Client: I have a nanobody designed against hydroxymethylglutaryl-CoA reductase from Chloroflexota, possibly just one domain of it.

Target: MKIPGFILKRLYVKSSLRRVPGGFQFQLRNSLGSGYAKRVLPLKIDAFTVLPGKTSFEVDGKSTNFEDVDESTPFTLGMNKTTTIRCEYNDLSSGLHTIEMSFEVAGLGILSFNFSDFIE

Starting binder: EVQLVESGGGLVQPGGSLRLSCAASDYTFIIDKAGWYRQAPGKGREFVAAIKDDDSTFYADSVKGRFTISRDNSKNTVYLQMNSLRAEDTAVYYCAALLRDDPDRGYWGQGTQVTVSS

Structure prediction before any mutation:
């Protein structure tokens, strides 16, 4: 059973897209239920694909690069935990951008969602 | 399909003022965040100003002190007040917004021409 993309958009923490040293970050918060991905695909930003080694996720102080995600080190969204996605991409201009996130869940295949927000 | 509609463009002399407006084509869709962009002939589209859902604002350096973005929630309308206009401000101005009922999809207008010339 595939989860509709409009439900996955609820993972995005509204207004969390912001600049940080070396790039930008945004946050996800899982209120939908526990899930585990064995692979996280590279982010797309306005159709530009960011290399997976330049993107990481952090939860409870532990950071993992997208390229290092596998069955032994999965991408997980703990119930009611905030996960920070940090991307080493400095060419993001001020204003409106669209970010697409995709990940592979065993038994469900590739799930994708996108969101748009303004960044200062 | 919801579209943003800009108005208020025109021809103005250097040093003059114009006020641009941006509203959604379907009145039931509430603007949550919005911004203005512009594109001059032969140039890429550039950011001008934005207003967020908490009413905080930010501007491109080239317009700070001259342009003011604002909103009137009772009219569901976003404005760009442009003062002290210069020839370099000549461009097509586009509104972009996030709507409350579809907060993660960006919407764009078709643009309004601003021409600053003597």
């Amino acid at each position: 059973m595939k989860i509709p993309g409009f439900i996955l958009k609820r993972l995005y923490v509204k207004s969390s897209l912001r600049r940080v040293p070396g790039g930008f970050q945004f946050q996800l918060r899982n209120s939908l239920g526990s899930g585990y991905a064995k692979r996280v695909l590279p982010l797309k930003i306005d159709a530009f694909t960011v290399l997976p080694g330049k993107t990481s996720f952090e939860v409870d102080g532990k950071s993992t690069n997208f390229e290092d995600v596998d069955e032994s080190t999965p991408f997980t969204l703990g119930m009611n935990k905030t996960t920070t996605i940090r991307c080493e991409y400095n060419d993001l201009s001020s204003g409106l951008h669209t970010i697409e996130m995709s990940f592979e869940v065993a038994g469900l295949g590739i799930l994708s969602f996108n969101f748009s927000d303004f960044i200062e | 399909e919801v579209q943003l509609v800009e108005s208020g463009g025109g021809l103005v002399q250097p040093g003059g003022s114009l006020r641009l407006s941006c509203a959604a084509s379907d009145y039931t869709f509430i603007i949550d965040k919005a911004g203005w962009y512009r594109q001059a002939p032969g140039k890429g589209r550039e950011f001008v100003a934005a207003i967020k859902d908490d009413d905080s604002t930010f501007y491109a350096d080239s317009v700070k002190g001259r342009f003011t973005i604002s909103r009137d929630n009772s009219k569901n309308t976003v404005y760009l007040q442009m003062n002290s206009l210069r020839a370099e401000d000549t461009a097509v101005y586009y509104c972009a917004a996030l709507l409350r009922d579809d907060p993660d999809r960006g919407y764009w207008g078709q643009g309004t021409q601003v021409t600053v010339s003597s």

How does it sit?

Consultant: All structures and binding changes here are predictions, not measurements. Numbering is sequential along each chain, with no antibody scheme.

The binder's CDR3 pairs backbone to backbone with target Ser116, while binder Lys33, Ala50 and Leu98 gather around target Phe118. Binder Asp32 and Lys33 form salt bridges with target Lys14 and Asp117, respectively. Framework residues Tyr37, Phe47 and Trp108 cover the target's Ser94 to Leu96. Each round's substitutions are made in the binder and compared with the best design so far, the reference.

Client: Phe58, in CDR2, lies against target Ser94, Ile119 and Glu120. Is the predicted effect of F58L on affinity positive, negative, or null?

Consultant: Strongly negative. No reliable bound arrangement emerges. Leucine is hydrophobic too, but probably cannot replace the ring's broad, flat surface.

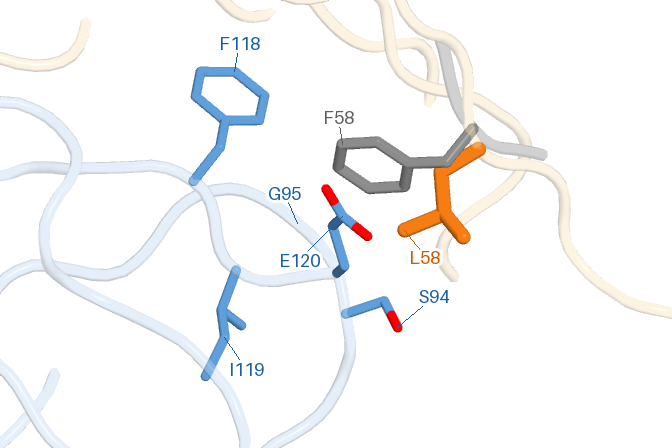
F58L near target Ser94, Ile119 and Glu120, with the old side chain gray, the new one orange and target residues blue. Dashes in these pictures mark polar contacts in a single prediction; the text counts only contacts that most of the models share.

Client: Ala50, also in CDR2, touches target Phe118. We are choosing designs to keep, so should A50R bind worse than the reference?

Consultant: Yes, far worse by prediction, with no convincing complex. Long, charged arginine probably finds no room beside Phe118.

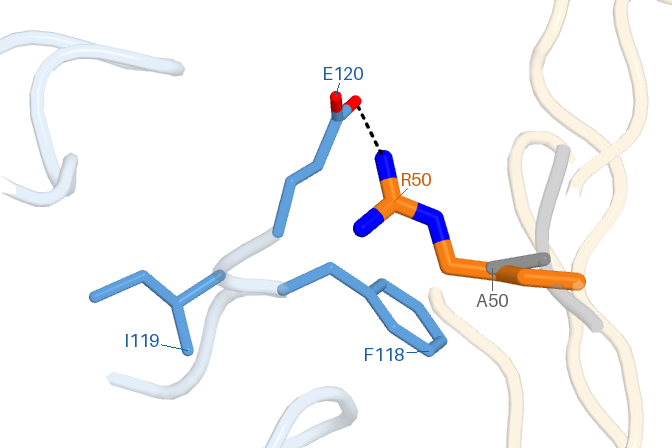
A50R beside target Phe118, Ile119 and Glu120.

Client: Can I order F58L with A96G and R105V without losing binding? In CDR3, Ala96 grazes target Leu96 and Phe118, and Arg105 grazes Ser116.

Consultant: No, predicted binding drops sharply and the binder's placement becomes uncertain. F58L alone does that, so we learn little about the other two.

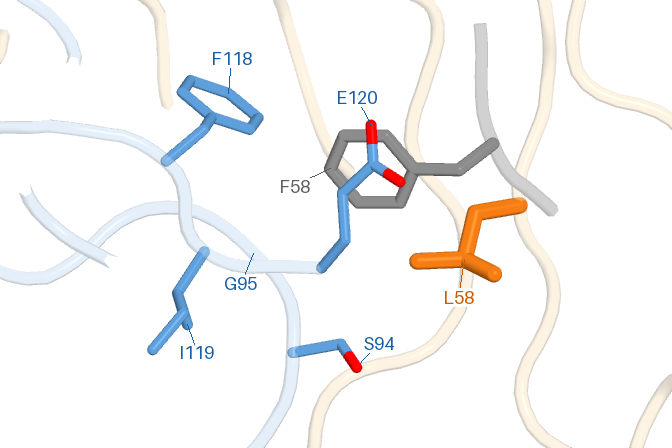
F58L near target Ser94, Ile119 and Glu120.

Client: Asp104, in CDR3, touches target Phe115 and hydrogen-bonds to Ser116. Would D104N outcompete the reference?

Consultant: Yes, it is predicted to, and it becomes the reference. Asn104 keeps Phe115 and the backbone pairing, trading another Ser116 hydrogen bond for one to target Lys9's backbone. The amide can donate hydrogen bonds and is easier to bury than a charge, which may explain the gain.

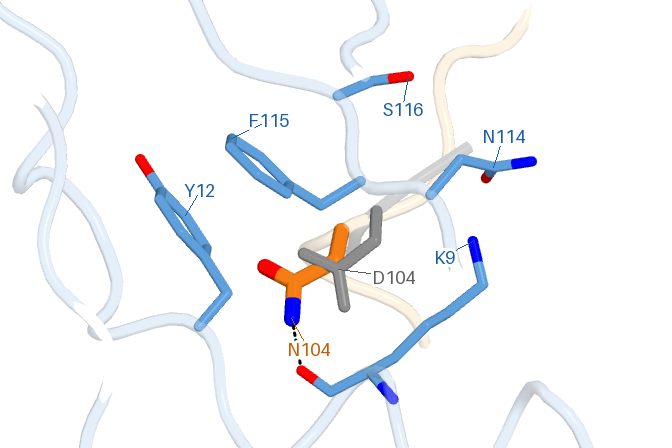
D104N among target Lys9, Tyr12, Phe115 and Ser116.

Client: Phe58 now rests on target Ile119 and Glu120. Ala34, in CDR1, skims Phe118, and Gly106, in CDR3, skims Leu96 and Ser116. After A34L, F58L and G106D, how well does it bind?

Consultant: Much less well, the prediction says. Asp106 touches target Leu96 and hydrogen-bonds to Ser116, while Leu34 still only skims Phe118. Leu58 loses Ile119, and binder Tyr37 loses Gly95. The missing ring is a likely contributor, though nothing is isolated here.

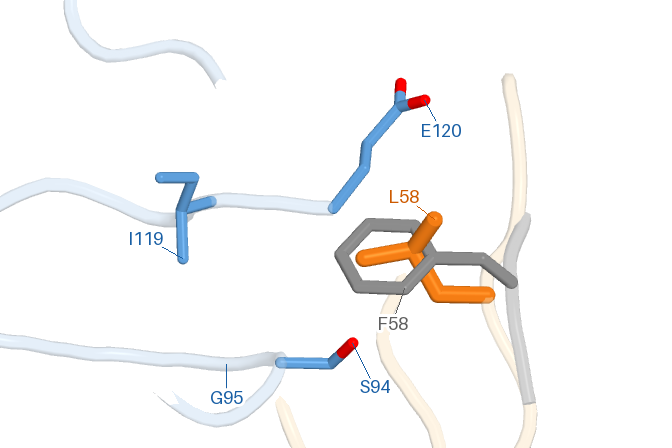
F58L beside target Ile119 and Glu120.

Client: What about F58M, at that same Ile119 and Glu120 contact? Positive, negative, or null for affinity?

Consultant: The computed effect is strongly negative. Met58 keeps only Glu120, suggesting that a flexible hydrophobic chain cannot stand in for the ring either.

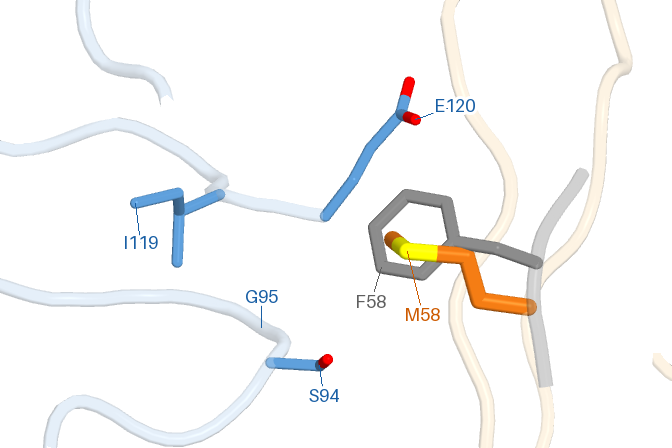
F58M beside target Ile119 and Glu120.

Client: Leu98, in CDR3, touches target Leu96 and Ser116 through Phe118. Should L98W bind worse than the reference?

Consultant: Yes, it is expected to be far worse, and no dependable pose appears. Tryptophan is probably too bulky for this central position.

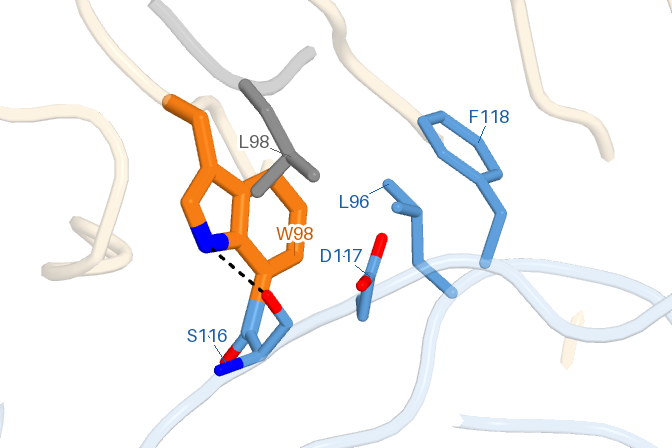
L98W against target Leu96, Ser116, Asp117 and Phe118.

Client: Can I safely order F58E, replacing the ring over target Ile119 and Glu120?

Consultant: No, predicted binding falls steeply, without a credible complex. Besides removing the ring, it puts a negative charge near Glu120, which may repel it.

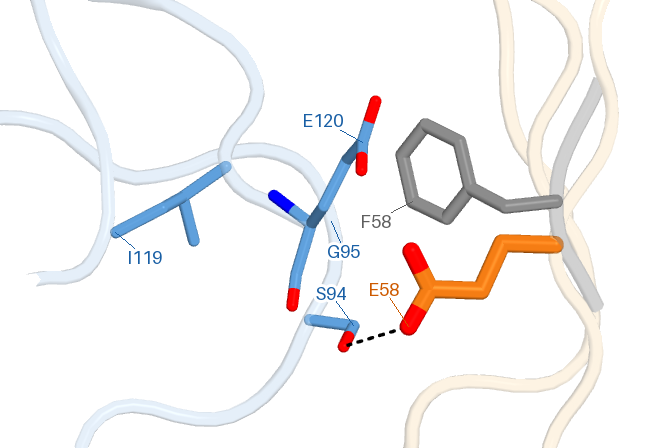
F58E near target Ile119 and Glu120.

Client: Arg105 only brushes target Lys9 and Ser116. Would R105T outcompete the reference?

Consultant: Plausibly not; they look evenly matched in the prediction. Thr105 hydrogen-bonds to Lys9, but apparently adds too little, so the reference stays.

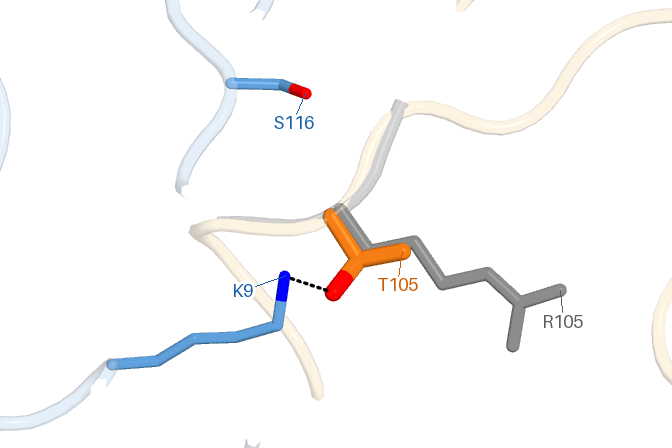
R105T near target Lys9 and Ser116.

Client: Asp32, in CDR1, pairs with target Lys14, Ala34 skims Phe118, and Asn104 engages Lys9, Phe115 and Ser116. How well does it bind after D32H, A34G and N104P?

Consultant: Less well, as modelled. His32 has no lasting contact, and Gly34 still skims Phe118. Pro104 keeps the backbone pairing and meets Tyr12, but loses Phe115 and the Lys9 hydrogen bond. Binder Leu98 also leaves target Leu96. Binder Asp102 takes over the Lys14 salt bridge and Pro103 reaches Lys9, apparently without compensating. No single substitution can be blamed.

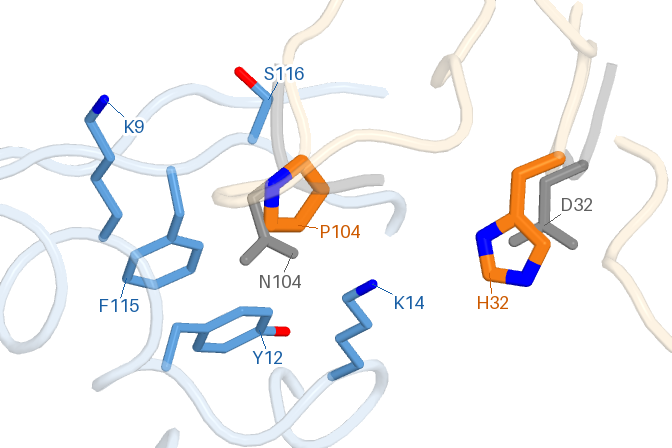
N104P and D32H with target Lys9, Tyr12, Lys14, Phe115 and Ser116.

Client: Back to Ala50, against target Phe118. Is A50S positive, negative, or null?

Consultant: Null, by prediction, so we keep alanine. Ser50 holds the Phe118 contact, though binder Phe58 slips off Ile119. Given arginine's result, smallness seems to be what matters.

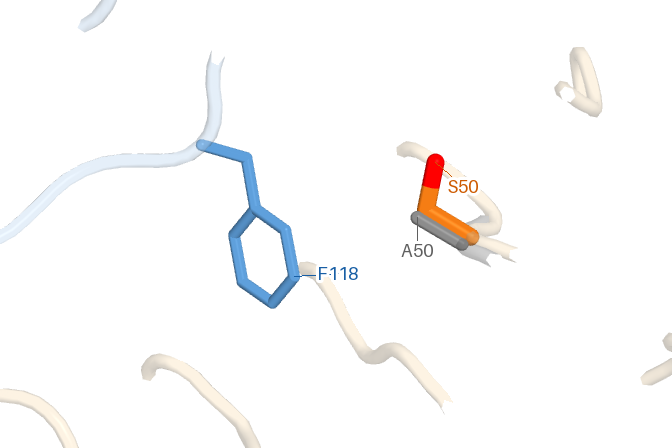
A50S against target Phe118.

Client: Asp53, in CDR2, now forms a salt bridge with target Lys14. Phe58 covers Ile119 and Glu120, and Leu98 spans Leu96 and Ser116 through Phe118. Should D53N, F58Y and L98N together bind worse?

Consultant: No, about the same is expected, and the reference stands. Asn53 loses the bridge. Tyr58 adds Ser94 and a hydrogen bond to Ile119's backbone, while Asn98 keeps Phe118 and bonds to Ser116's backbone. Binder Pro103 gains Lys14, and Asn104 loses Phe115. Gains and losses may cancel.

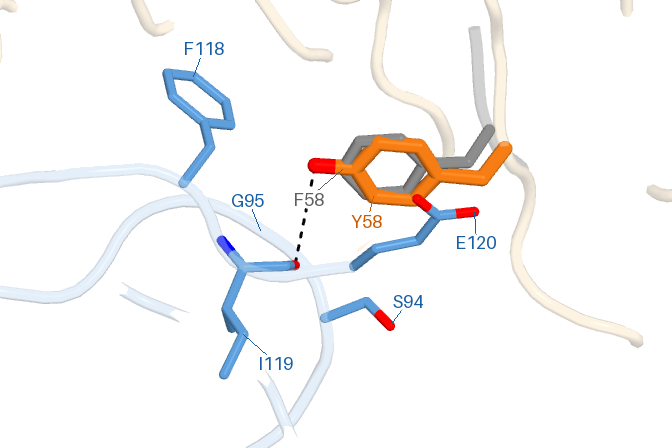
F58Y near target Ser94, Ile119 and Glu120.

Client: Can I order D53E, R105T and G106A without worry? Asp53 bridges to target Lys14, Arg105 brushes Lys9 and Ser116, and Gly106 brushes Leu96 and Ser116.

Consultant: Yes, predicted binding improves, and all three join the reference. Glu53 trades the bridge for a hydrogen bond to target Ser15, Thr105 bonds to Lys9, and Ala106 settles against Leu96. Binder Pro103 and Asn104 gain packing with Lys14 and Lys9, respectively, while Tyr37 loses Gly95 and Leu98 loses Leu96. Since R105T alone is neutral, the added methyl at 106 or longer reach at 53 may help, but the credit belongs to the set.

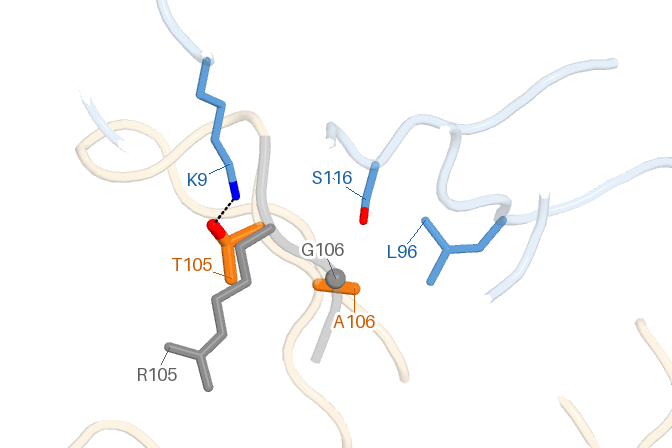
G106A and R105T near target Lys9, Leu96 and Ser116.

Client: Here Phe58 touches target Ser94, Ile119 and Glu120. Would F58Y alone outcompete the reference?

Consultant: Plausibly not; the prediction is a tie, so phenylalanine stays. Tyr58 keeps all three contacts and hydrogen-bonds to Ile119's backbone. The ring seems to do the work, with little from the hydroxyl.

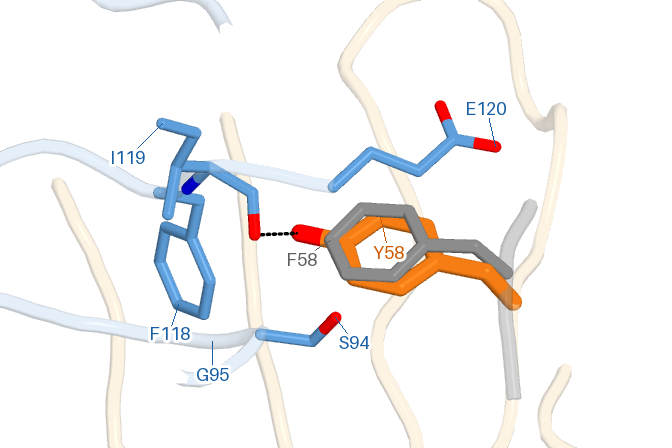
F58Y against target Ser94, Ile119 and Glu120.

Client: Asp32 still pairs with target Lys14. After D32E, how well does it bind?

Consultant: About as well, as computed, leaving the reference unchanged. Glu32 keeps the salt bridge, probably because a flexible lysine accommodates either length.

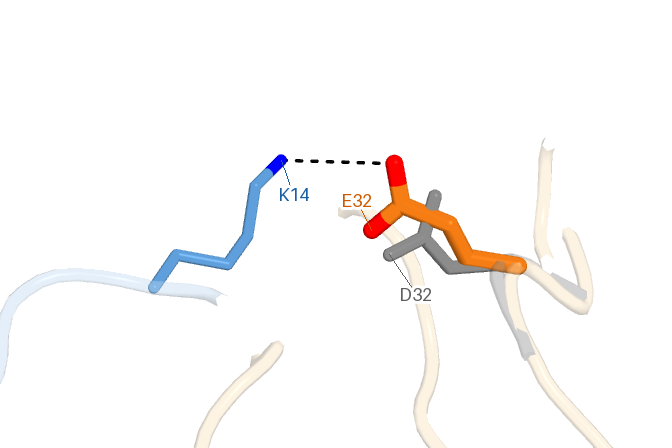
D32E beside target Lys14.

Client: Ala34 skims target Phe118, Phe58 covers Ser94, Ile119 and Glu120, and Leu98 lies along Ser116 through Phe118. Are A34Y, F58N and L98H together positive, negative, or null?

Consultant: Strongly negative in the prediction, with no trustworthy pose. Losing the ring at 58 could suffice, and new rings at 34 and 98 may crowd Phe118, but the effects cannot be separated.

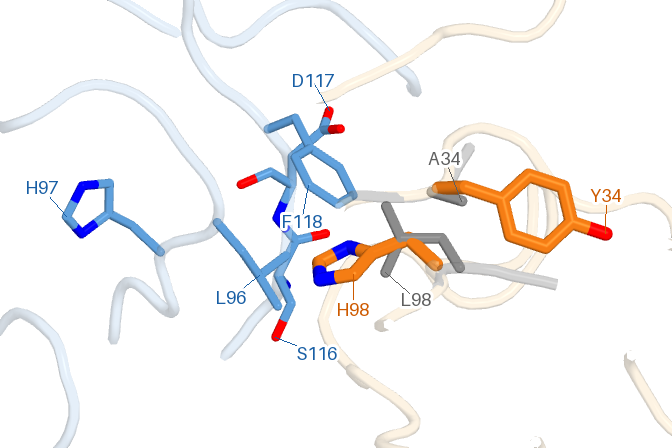
L98H and A34Y near target Ser116, Asp117 and Phe118, with the variant laid onto the earlier design's pose.

Client: Glu53 bonds to target Ser15, Leu98 lies along Ser116 through Phe118, and Ala106 touches Leu96. Should E53D, L98W and A106G together bind worse?

Consultant: Yes, far worse by prediction, and the binding mode is unresolved. L98W is already very damaging alone, so this says little about the two reversions.

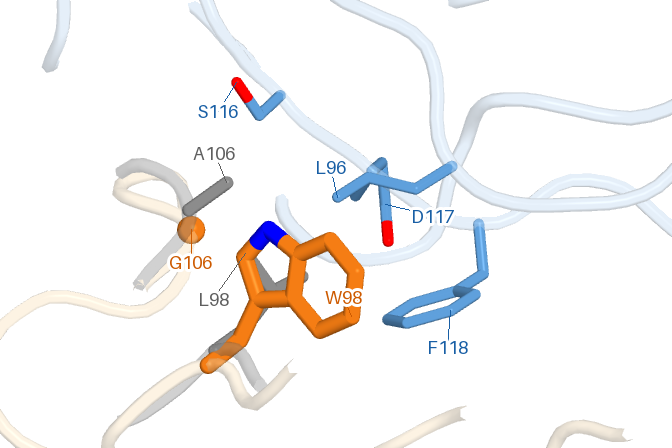
L98W and A106G near target Leu96, Ser116 and Phe118, with the variant laid onto the earlier design's pose.

Client: Which design comes out best overall?

Consultant: The one carrying D53E, D104N, R105T and G106A. It is predicted to bind far better than the start, with moderate confidence in the interface.

Final binder: EVQLVESGGGLVQPGGSLRLSCAASDYTFIIDKAGWYRQAPGKGREFVAAIKEDDSTFYADSVKGRFTISRDNSKNTVYLQMNSLRAEDTAVYYCAALLRDDPNTAYWGQGTQVTVSS

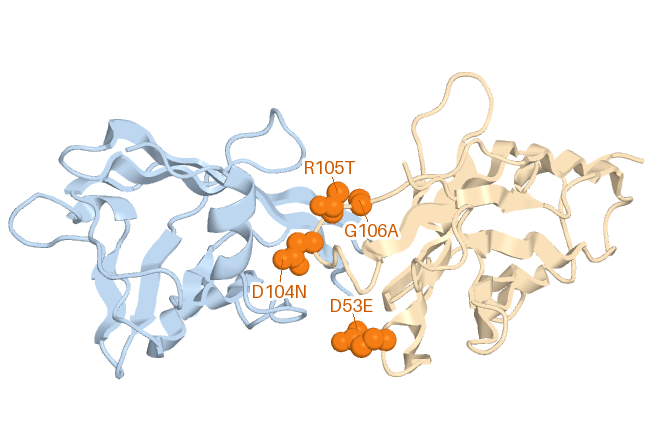
The final complex, with the target pale blue, the binder pale orange and side chains that differ from the start as orange spheres.

Client: So what does this target want from a binder?

Consultant: The predictions favor an aromatic ring, phenylalanine or tyrosine, at binder position 58, over target Ile119 and Glu120. Beside target Phe118, they favor alanine or serine at 50 and a moderate size at 98, where leucine serves and asparagine is tolerated in one combination. At 104 they prefer asparagine to aspartate, with the backbone paired to target Ser116.

Glu53, Thr105 and Ala106 are favored together, meeting target Ser15, Lys9 and Leu96. Either acid at 32 can pair with target Lys14. Binder Lys33 and Lys52 bridge to target Asp117 and Glu120, and the framework covers Ser94 to Leu96, though those binder residues are never varied. The predictions argue most strongly against losing the ring at 58 or putting bulk at 50 or 98.